Q: The target is a MoaD/ThiS family protein from Candidatus Verstraetearchaeota.

Target sequence: MGKVTVKFYQDIRDAAGVPSVEIEIEGPTPLTFFLENLAGRFERLKPLLGSLQTERAAAIVLVNGRAPIPISSAVLVGGEEISILPMVEGG

Starting minibinder: GKKYKVVPIANEDPSDPEISLELAELLERSLNRVTSTYSDIVFVFRVGGNIFYGIFDLEKIKSSADVIFRDLNNREYNFKITLIDQ

This is the structural model for those sequences.
């Protein structure tokens, strides 16, 4: 059993209603499955998280500060920090 | 309000100097537009068809700090941020 910390940033934080949450997992959990459950828990995040594996993703997900390559390859075992960043074009 | 200067830093891995310069300019402009004192601020930039991201704690920049931007392949681009006006 392990804890995963999820940090929400800027517009994602506004949609989540909290700056962070800790979620317990019972064993190795694919990141994509974890994110689906997260979207089930935070209804306002569903539109932001529903496009993560598309070219029109509204958010970027980091595991321990780094982008998983690809997102479908990441498996959480407990102790990770997930950061969910809004996709904002610069310049 | 606070003003910042951003310059690229050489690192072990060769970086594209045009991308590093463009990122520095974008980051500098973005930092100087921030009107809040958020302790964790996120910038995501699209440059040359690539996405670059960085997370910053502006409260920890007392005089200067080294920061890292990464592309989605986790290639690192290093910058020094200096607080030049308060």
């Amino acid at each position: 059993m392990g804890k995963v910390t999820v940090k929400f940033y800027q517009d994602i934080r506004d949609a989540a209603g909290v700056p962070s949450v800790e979620i317990e997992i019972e064993g190795p959990t694919p990141l994509t499955f974890f994110l689906e459950n997260l979207a089930g828990r935070f209804e306002r995040l569903k539109p932001l998280l529903g496009s993560l594996q598309t070219e029109r993703a509204a958010a970027i997900v980091l595991v321990n500060g780094r982008a998983p390559i690809p997102i479908s390859s990441a498996v959480l075992v407990g102790g990770e920090e997930i950061s969910i960043l809004p996709m904002v074009e610069g310049g | 309000g606070k003003k910042y200067k951003v310059v690229p830093i050489a690192n072990e891995d060769p970086s594209d100097p045009e991308i590093s310069l463009e990122l520095a300019e974008l980051l500098e402009r973005s930092l100087n537009r921030v009107t809040s004192t958020y302790s964790d601020i996120v910038f995501v930039f699209r440059v040359g068809g690539n996405i670059f991201y960085g997370i910053f704690d502006l409260e920890k920049i007392k005089s200067s700090a080294d920061v890292i931007f990464r592309d989605l392949n986790n290639r690192e681009y290093n910058f020094k941020i200096t607080l030049i006006d308060q």

A: Every structure and binding outcome here comes from computation rather than measurement.

Q: What does D40->N + R70->Q + N74->D do to the binder?

A: It gives a predicted loss. In the parent sequence, D40 rests on target Y9, R70 lies near the like-charged target R66, and N74 hydrogen-bonds to the backbone of target A67. Easing that repulsion looks helpful, but the mutant has no reliable pose to explain the result.

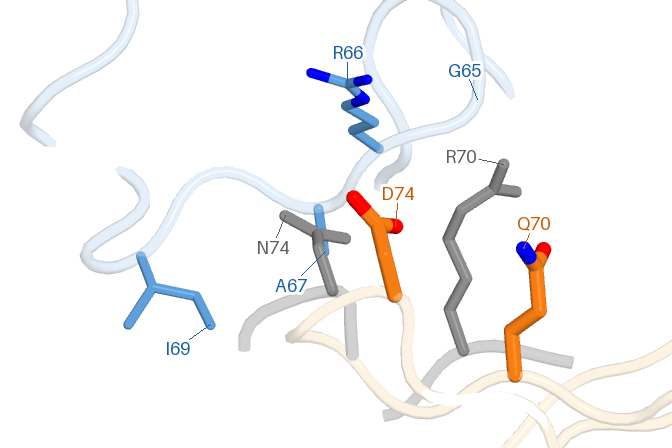
Binder N74->D and R70->Q near target R66 and A67, with old side chains gray, new ones orange and target residues blue. These views use one predicted model apiece and draw its polar contacts as dashes; the discussion ignores those that don't recur across predictions.

Q: What about I51->G + N74->G?

A: This is also a predicted loss, with no dependable binding mode. Glycine removes the side chains that meet target M87, R66 and A67, and may loosen the binder's strands too.

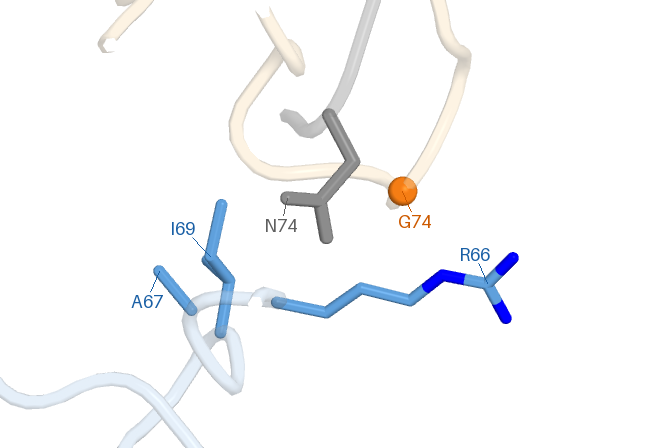
Binder N74->G beside target R66, A67 and I69.

Q: And V44->W + R46->N, on the binder's second strand?

A: A predicted loss follows, and the placement is uncertain. Tryptophan may be too large where valine touches target I60, while asparagine cannot keep arginine's salt bridge with target E89.

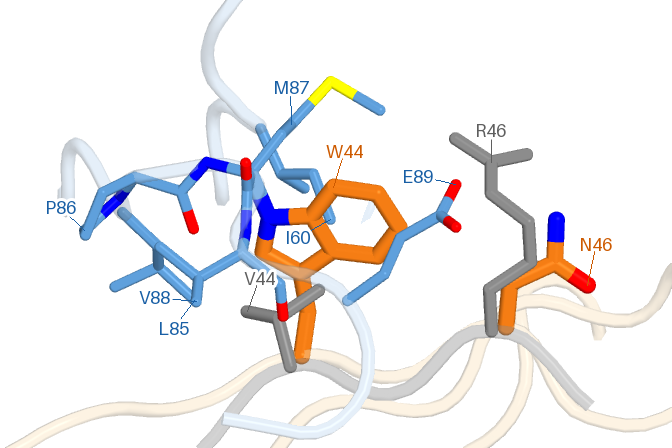
Binder V44->W and R46->N near target I60, M87 and E89.

Q: How does V42->M + V44->M fare?

A: The predicted loss is large. Binder V42 lies against target Y9 and L85, and V44 against target I60. Methionine is similarly hydrophobic but longer, so crowding is plausible, though no trustworthy pose shows it.

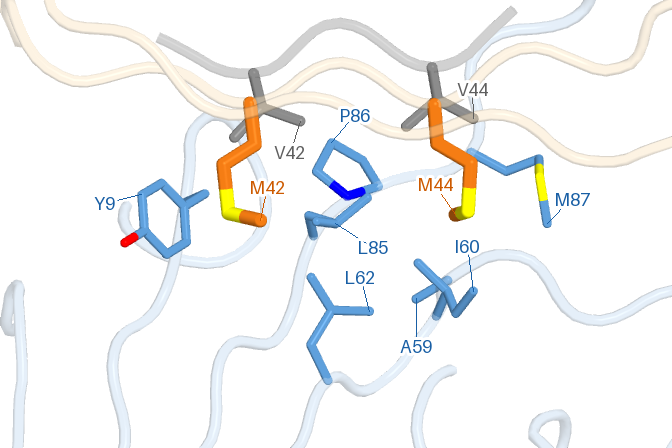
Binder V44->M and V42->M near target Y9, I60 and L85.

Q: What happens with V44->A + L72->M?

A: It brings a predicted gain and becomes the parent sequence. Binder A44 keeps target I60, adds M87 and forms a backbone hydrogen bond with V88, suggesting that a smaller side chain lets the strands approach and pair. Binder M72 settles on target A67, which leucine only grazes. Elsewhere, binder L26, Y38 and V42 pick up target G90, R13 and P86, respectively. Either mutation could contribute.

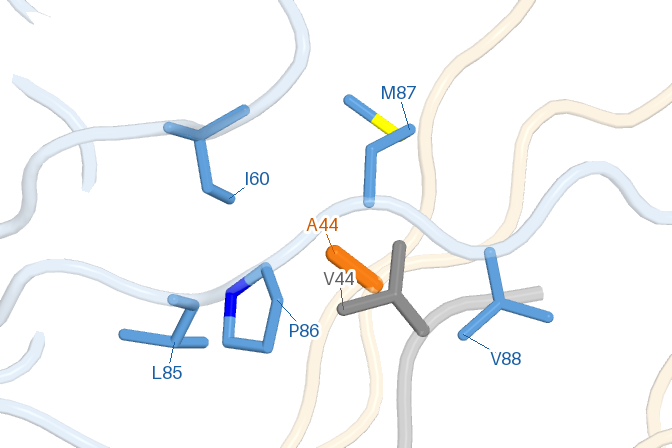
Binder V44->A facing target I60, M87 and V88.

Q: What comes of R46->M + Y53->F + N74->A?

A: A large predicted loss, without a credible pose. Methionine gives up binder R46's salt bridge to target E89. Binder Y53 and N74 both hydrogen-bond to the backbone of target A67, which the new side chains cannot do. Together, these missing polar anchors probably explain the drop.

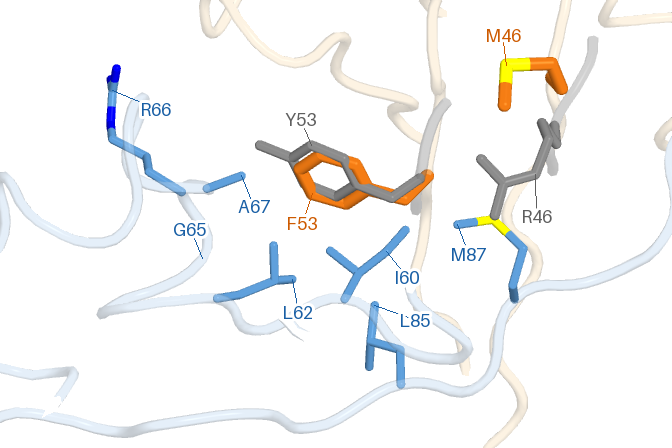
Binder Y53->F and R46->M near target I60, L62, A67 and M87.

Q: How about L26->V + N74->Y?

A: This mutant shows a predicted loss. Binder V26 still touches target G90, while Y74 keeps the bond to target A67 and adds I69. However, binder V42, A44 and I55 lose target P86, I60 and L85, respectively, so new contact at the edge may come at the center's expense.

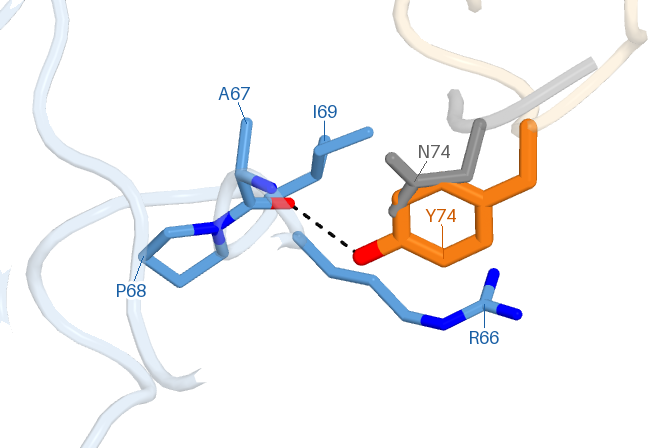
Binder N74->Y beside target R66, A67 and I69.

Q: What does D40->Y + V42->H give?

A: A predicted loss. Binder Y40 forfeits the salt bridge to target R13 and only brushes Y9. Binder H42 stays on target Y9 and L85 but loses P86 and the backbone bond to Q10, perhaps because its ring holds the strand away. Binder N74 also lets go of target R66 and A67.

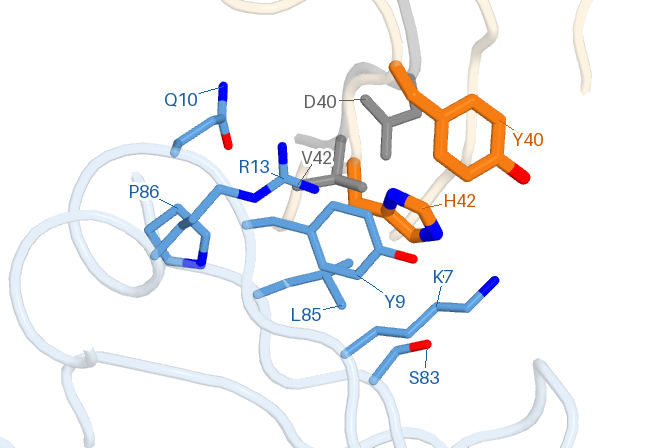
Binder V42->H and D40->Y near target Y9, Q10, R13 and L85.

Q: And D40->F + V42->Y + R46->I?

A: Here the predicted loss is large, and no pose is convincing. The mutations remove the charges that pair with target R13 and E89, and put a ring where valine meets target Y9 and L85. Extra hydrophobic surface apparently cannot compensate.

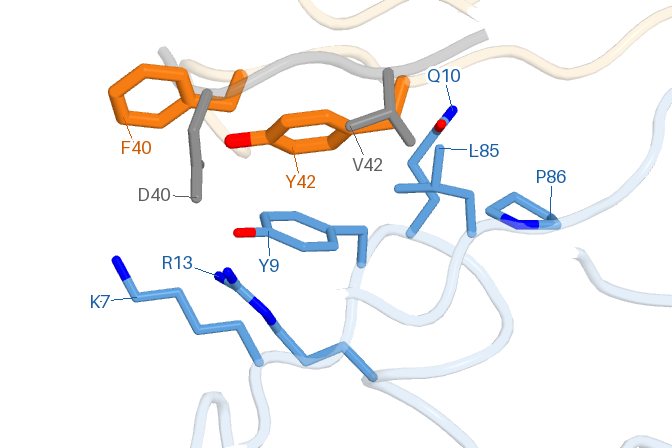
Binder V42->Y and D40->F near target Y9, R13 and L85.

Q: Where does L26->E + F43->D lead?

A: To a predicted loss. Binder E26, on the helix, keeps target G90 and adds a hydrogen bond to the G91 backbone. Like the phenylalanine before it, binder D43 hardly touches the target, but aspartate is a poor strand former and may unsettle this region. Binder Y38 and V42 do lose target R13 and P86, respectively.

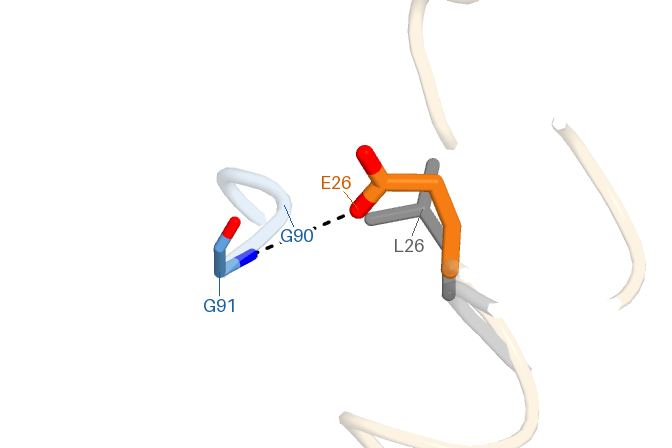
Binder L26->E beside target G90 and G91.

Q: What is the result of V34->Y + V42->G?

A: A large predicted gain, making this the parent sequence. Binder G42 gives up valine's packing but keeps the backbone bond to target Q10. Binder A44 gains a backbone bond with target P86, suggesting closer strand pairing once the bulk is gone. Binder Y34 reaches target Q10 from a loop where valine has no steady contact, so the credit may be shared. Binder F43 also meets Q10, while N74 loses target R66 and A67.

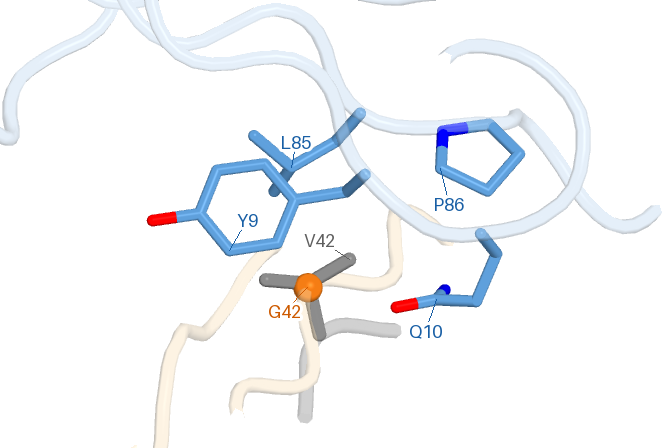
Binder V42->G near target Y9, Q10, L85 and P86.

Q: What about G42->L + A44->H?

A: The outcome is a large predicted loss, with no reliable placement. These binder positions make backbone bonds to target Q10, P86 and V88, and larger side chains would plausibly push the strands apart. That fits the earlier losses involving bulk at either position.

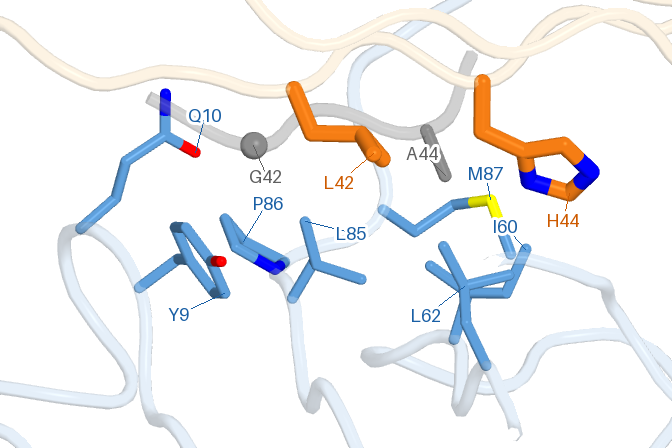
Binder A44->H and G42->L near target Y9, Q10, I60 and P86.

Q: How does D13->E + F43->L + V47->I turn out?

A: It yields a predicted gain, and the parent sequence takes all three mutations. Binder L43 keeps target Q10 but drops V88. Binder position 13 has no steady contact before or after, and 47 still only skims target G90. A hydrogen bond appears between binder Y38 and target D14, but the contacts do not reveal which mutation helps.

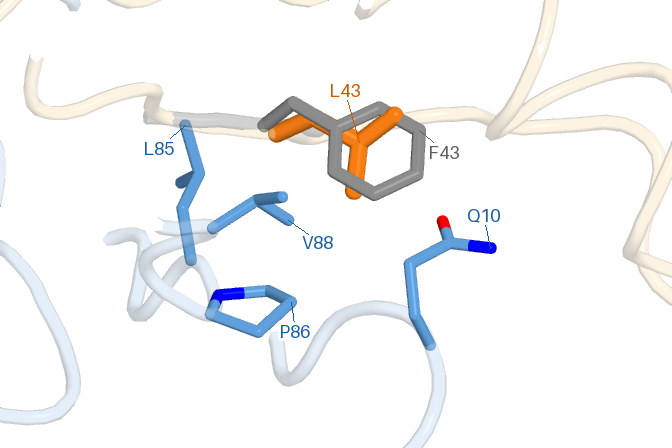
Binder F43->L near target Q10 and V88.

Q: And E22->K + G54->A?

A: The prediction is essentially unchanged, so the parent sequence stays. Binder K22 loses glutamate's hydrogen bond to the backbone of target G91, which suggests that bond is dispensable. Binder A54, like glycine, scarcely reaches target L85.

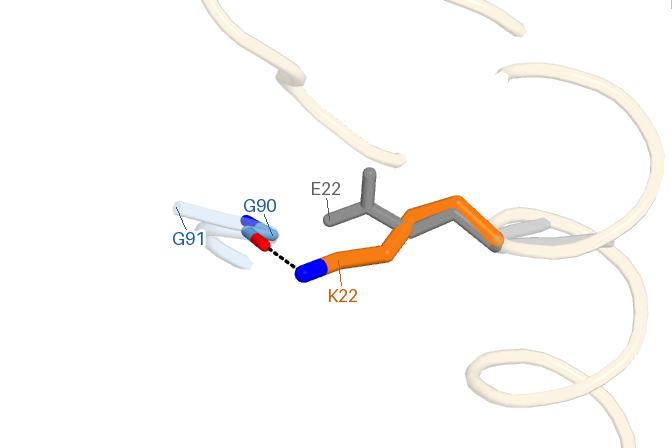
Binder E22->K beside target G90 and G91.

Q: What does E22->K + D40->E do?

A: It makes no real predicted difference and is not kept. Binder K22 rests on target G90. The longer binder E40 moves its salt bridge from target R13 to K7 and hydrogen-bonds to Y9, apparently an even trade.

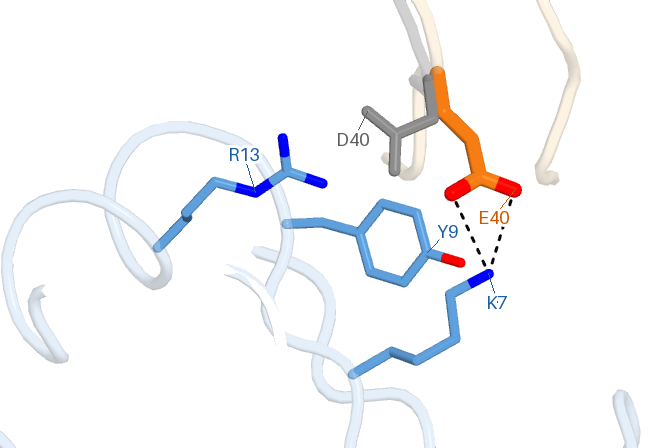
Binder D40->E among target K7, Y9 and R13.

Q: What about I9->L + T37->K, in the binder's loops?

A: There is neither a predicted gain nor a loss, and the parent sequence stands. Binder position 9 makes no lasting contact either way. Binder K37 forms a new salt bridge with target D14, but such pairs often add little when exposed to water.

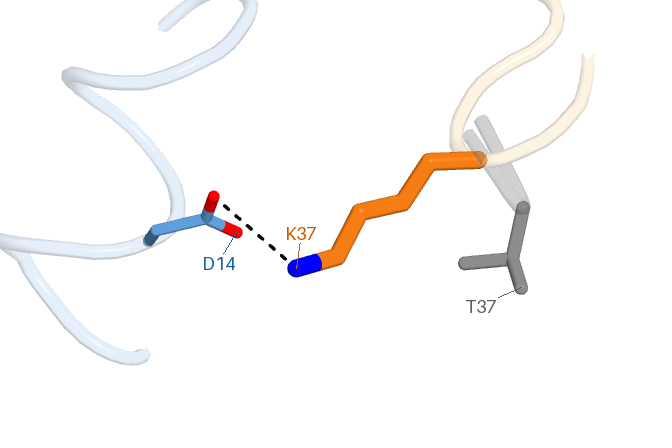
Binder T37->K beside target D14.

Q: And D40->E + M72->L?

A: This is predicted to be about level, so it is set aside. Binder E40 again pairs with target K7. Binder L72 keeps target I69 but loses I60 and A67, hinting that methionine's extra reach is optional in this background.

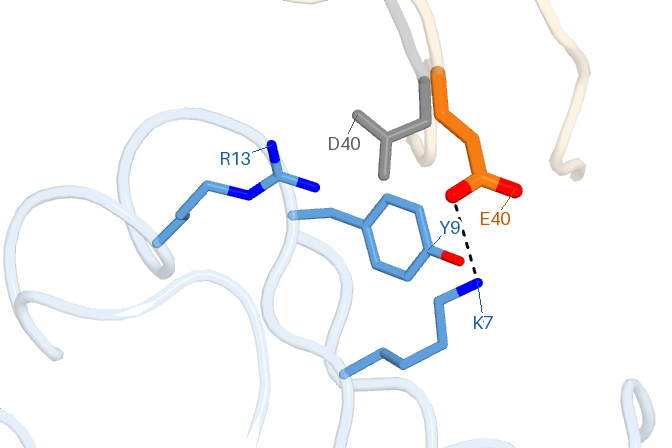
Binder D40->E near target K7, Y9 and R13.

Q: Which design is best overall?

A: The one carrying D13->E + V34->Y + V42->G + F43->L + V44->A + V47->I + L72->M, a large predicted gain over the start, with a confidently modelled interface.

Its sequence: GKKYKVVPIANEEPSDPEISLELAELLERSLNRYTSTYSDIGLAFRIGGNIFYGIFDLEKIKSSADVIFRDMNNREYNFKITLIDQ

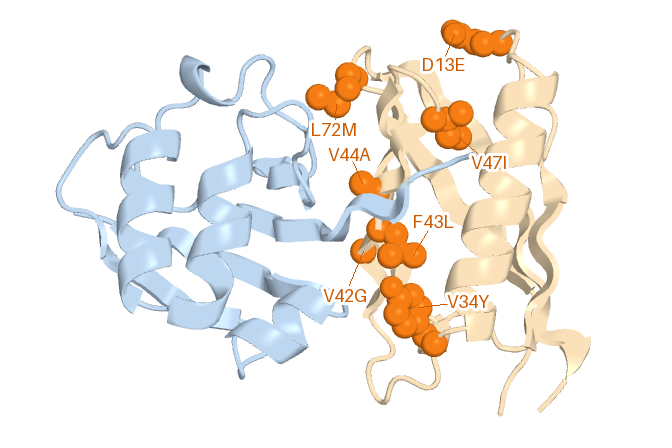
The final complex, with the target pale blue, the binder pale orange and side chains that differ from the start as orange spheres.

Q: What does this target want from a binder?

A: The predictions favor a strand lying close against target P86 to G90, held by backbone hydrogen bonds from binder 44 and 46, with binder 42 bonding to target Q10. Small side chains appear to allow this: glycine at 42 and alanine at 44.

They also favor charged anchors on either side, with binder R46 pairing with target E89, and aspartate or glutamate at binder 40 pairing with target R13 or K7. Binder I51, Y53, I55 and M72 cover the hydrophobic face around target I60, L62, L85 and M87, while Y53 also bonds to the A67 backbone. Binder Y38 meets target R13 and D14.

The mutations to avoid are bulky ones at binder 42 and 44, uncharged ones at 40 and 46, and probably aspartate at 43. Each appears only alongside other mutations, so these are inferences from the pattern of predicted losses.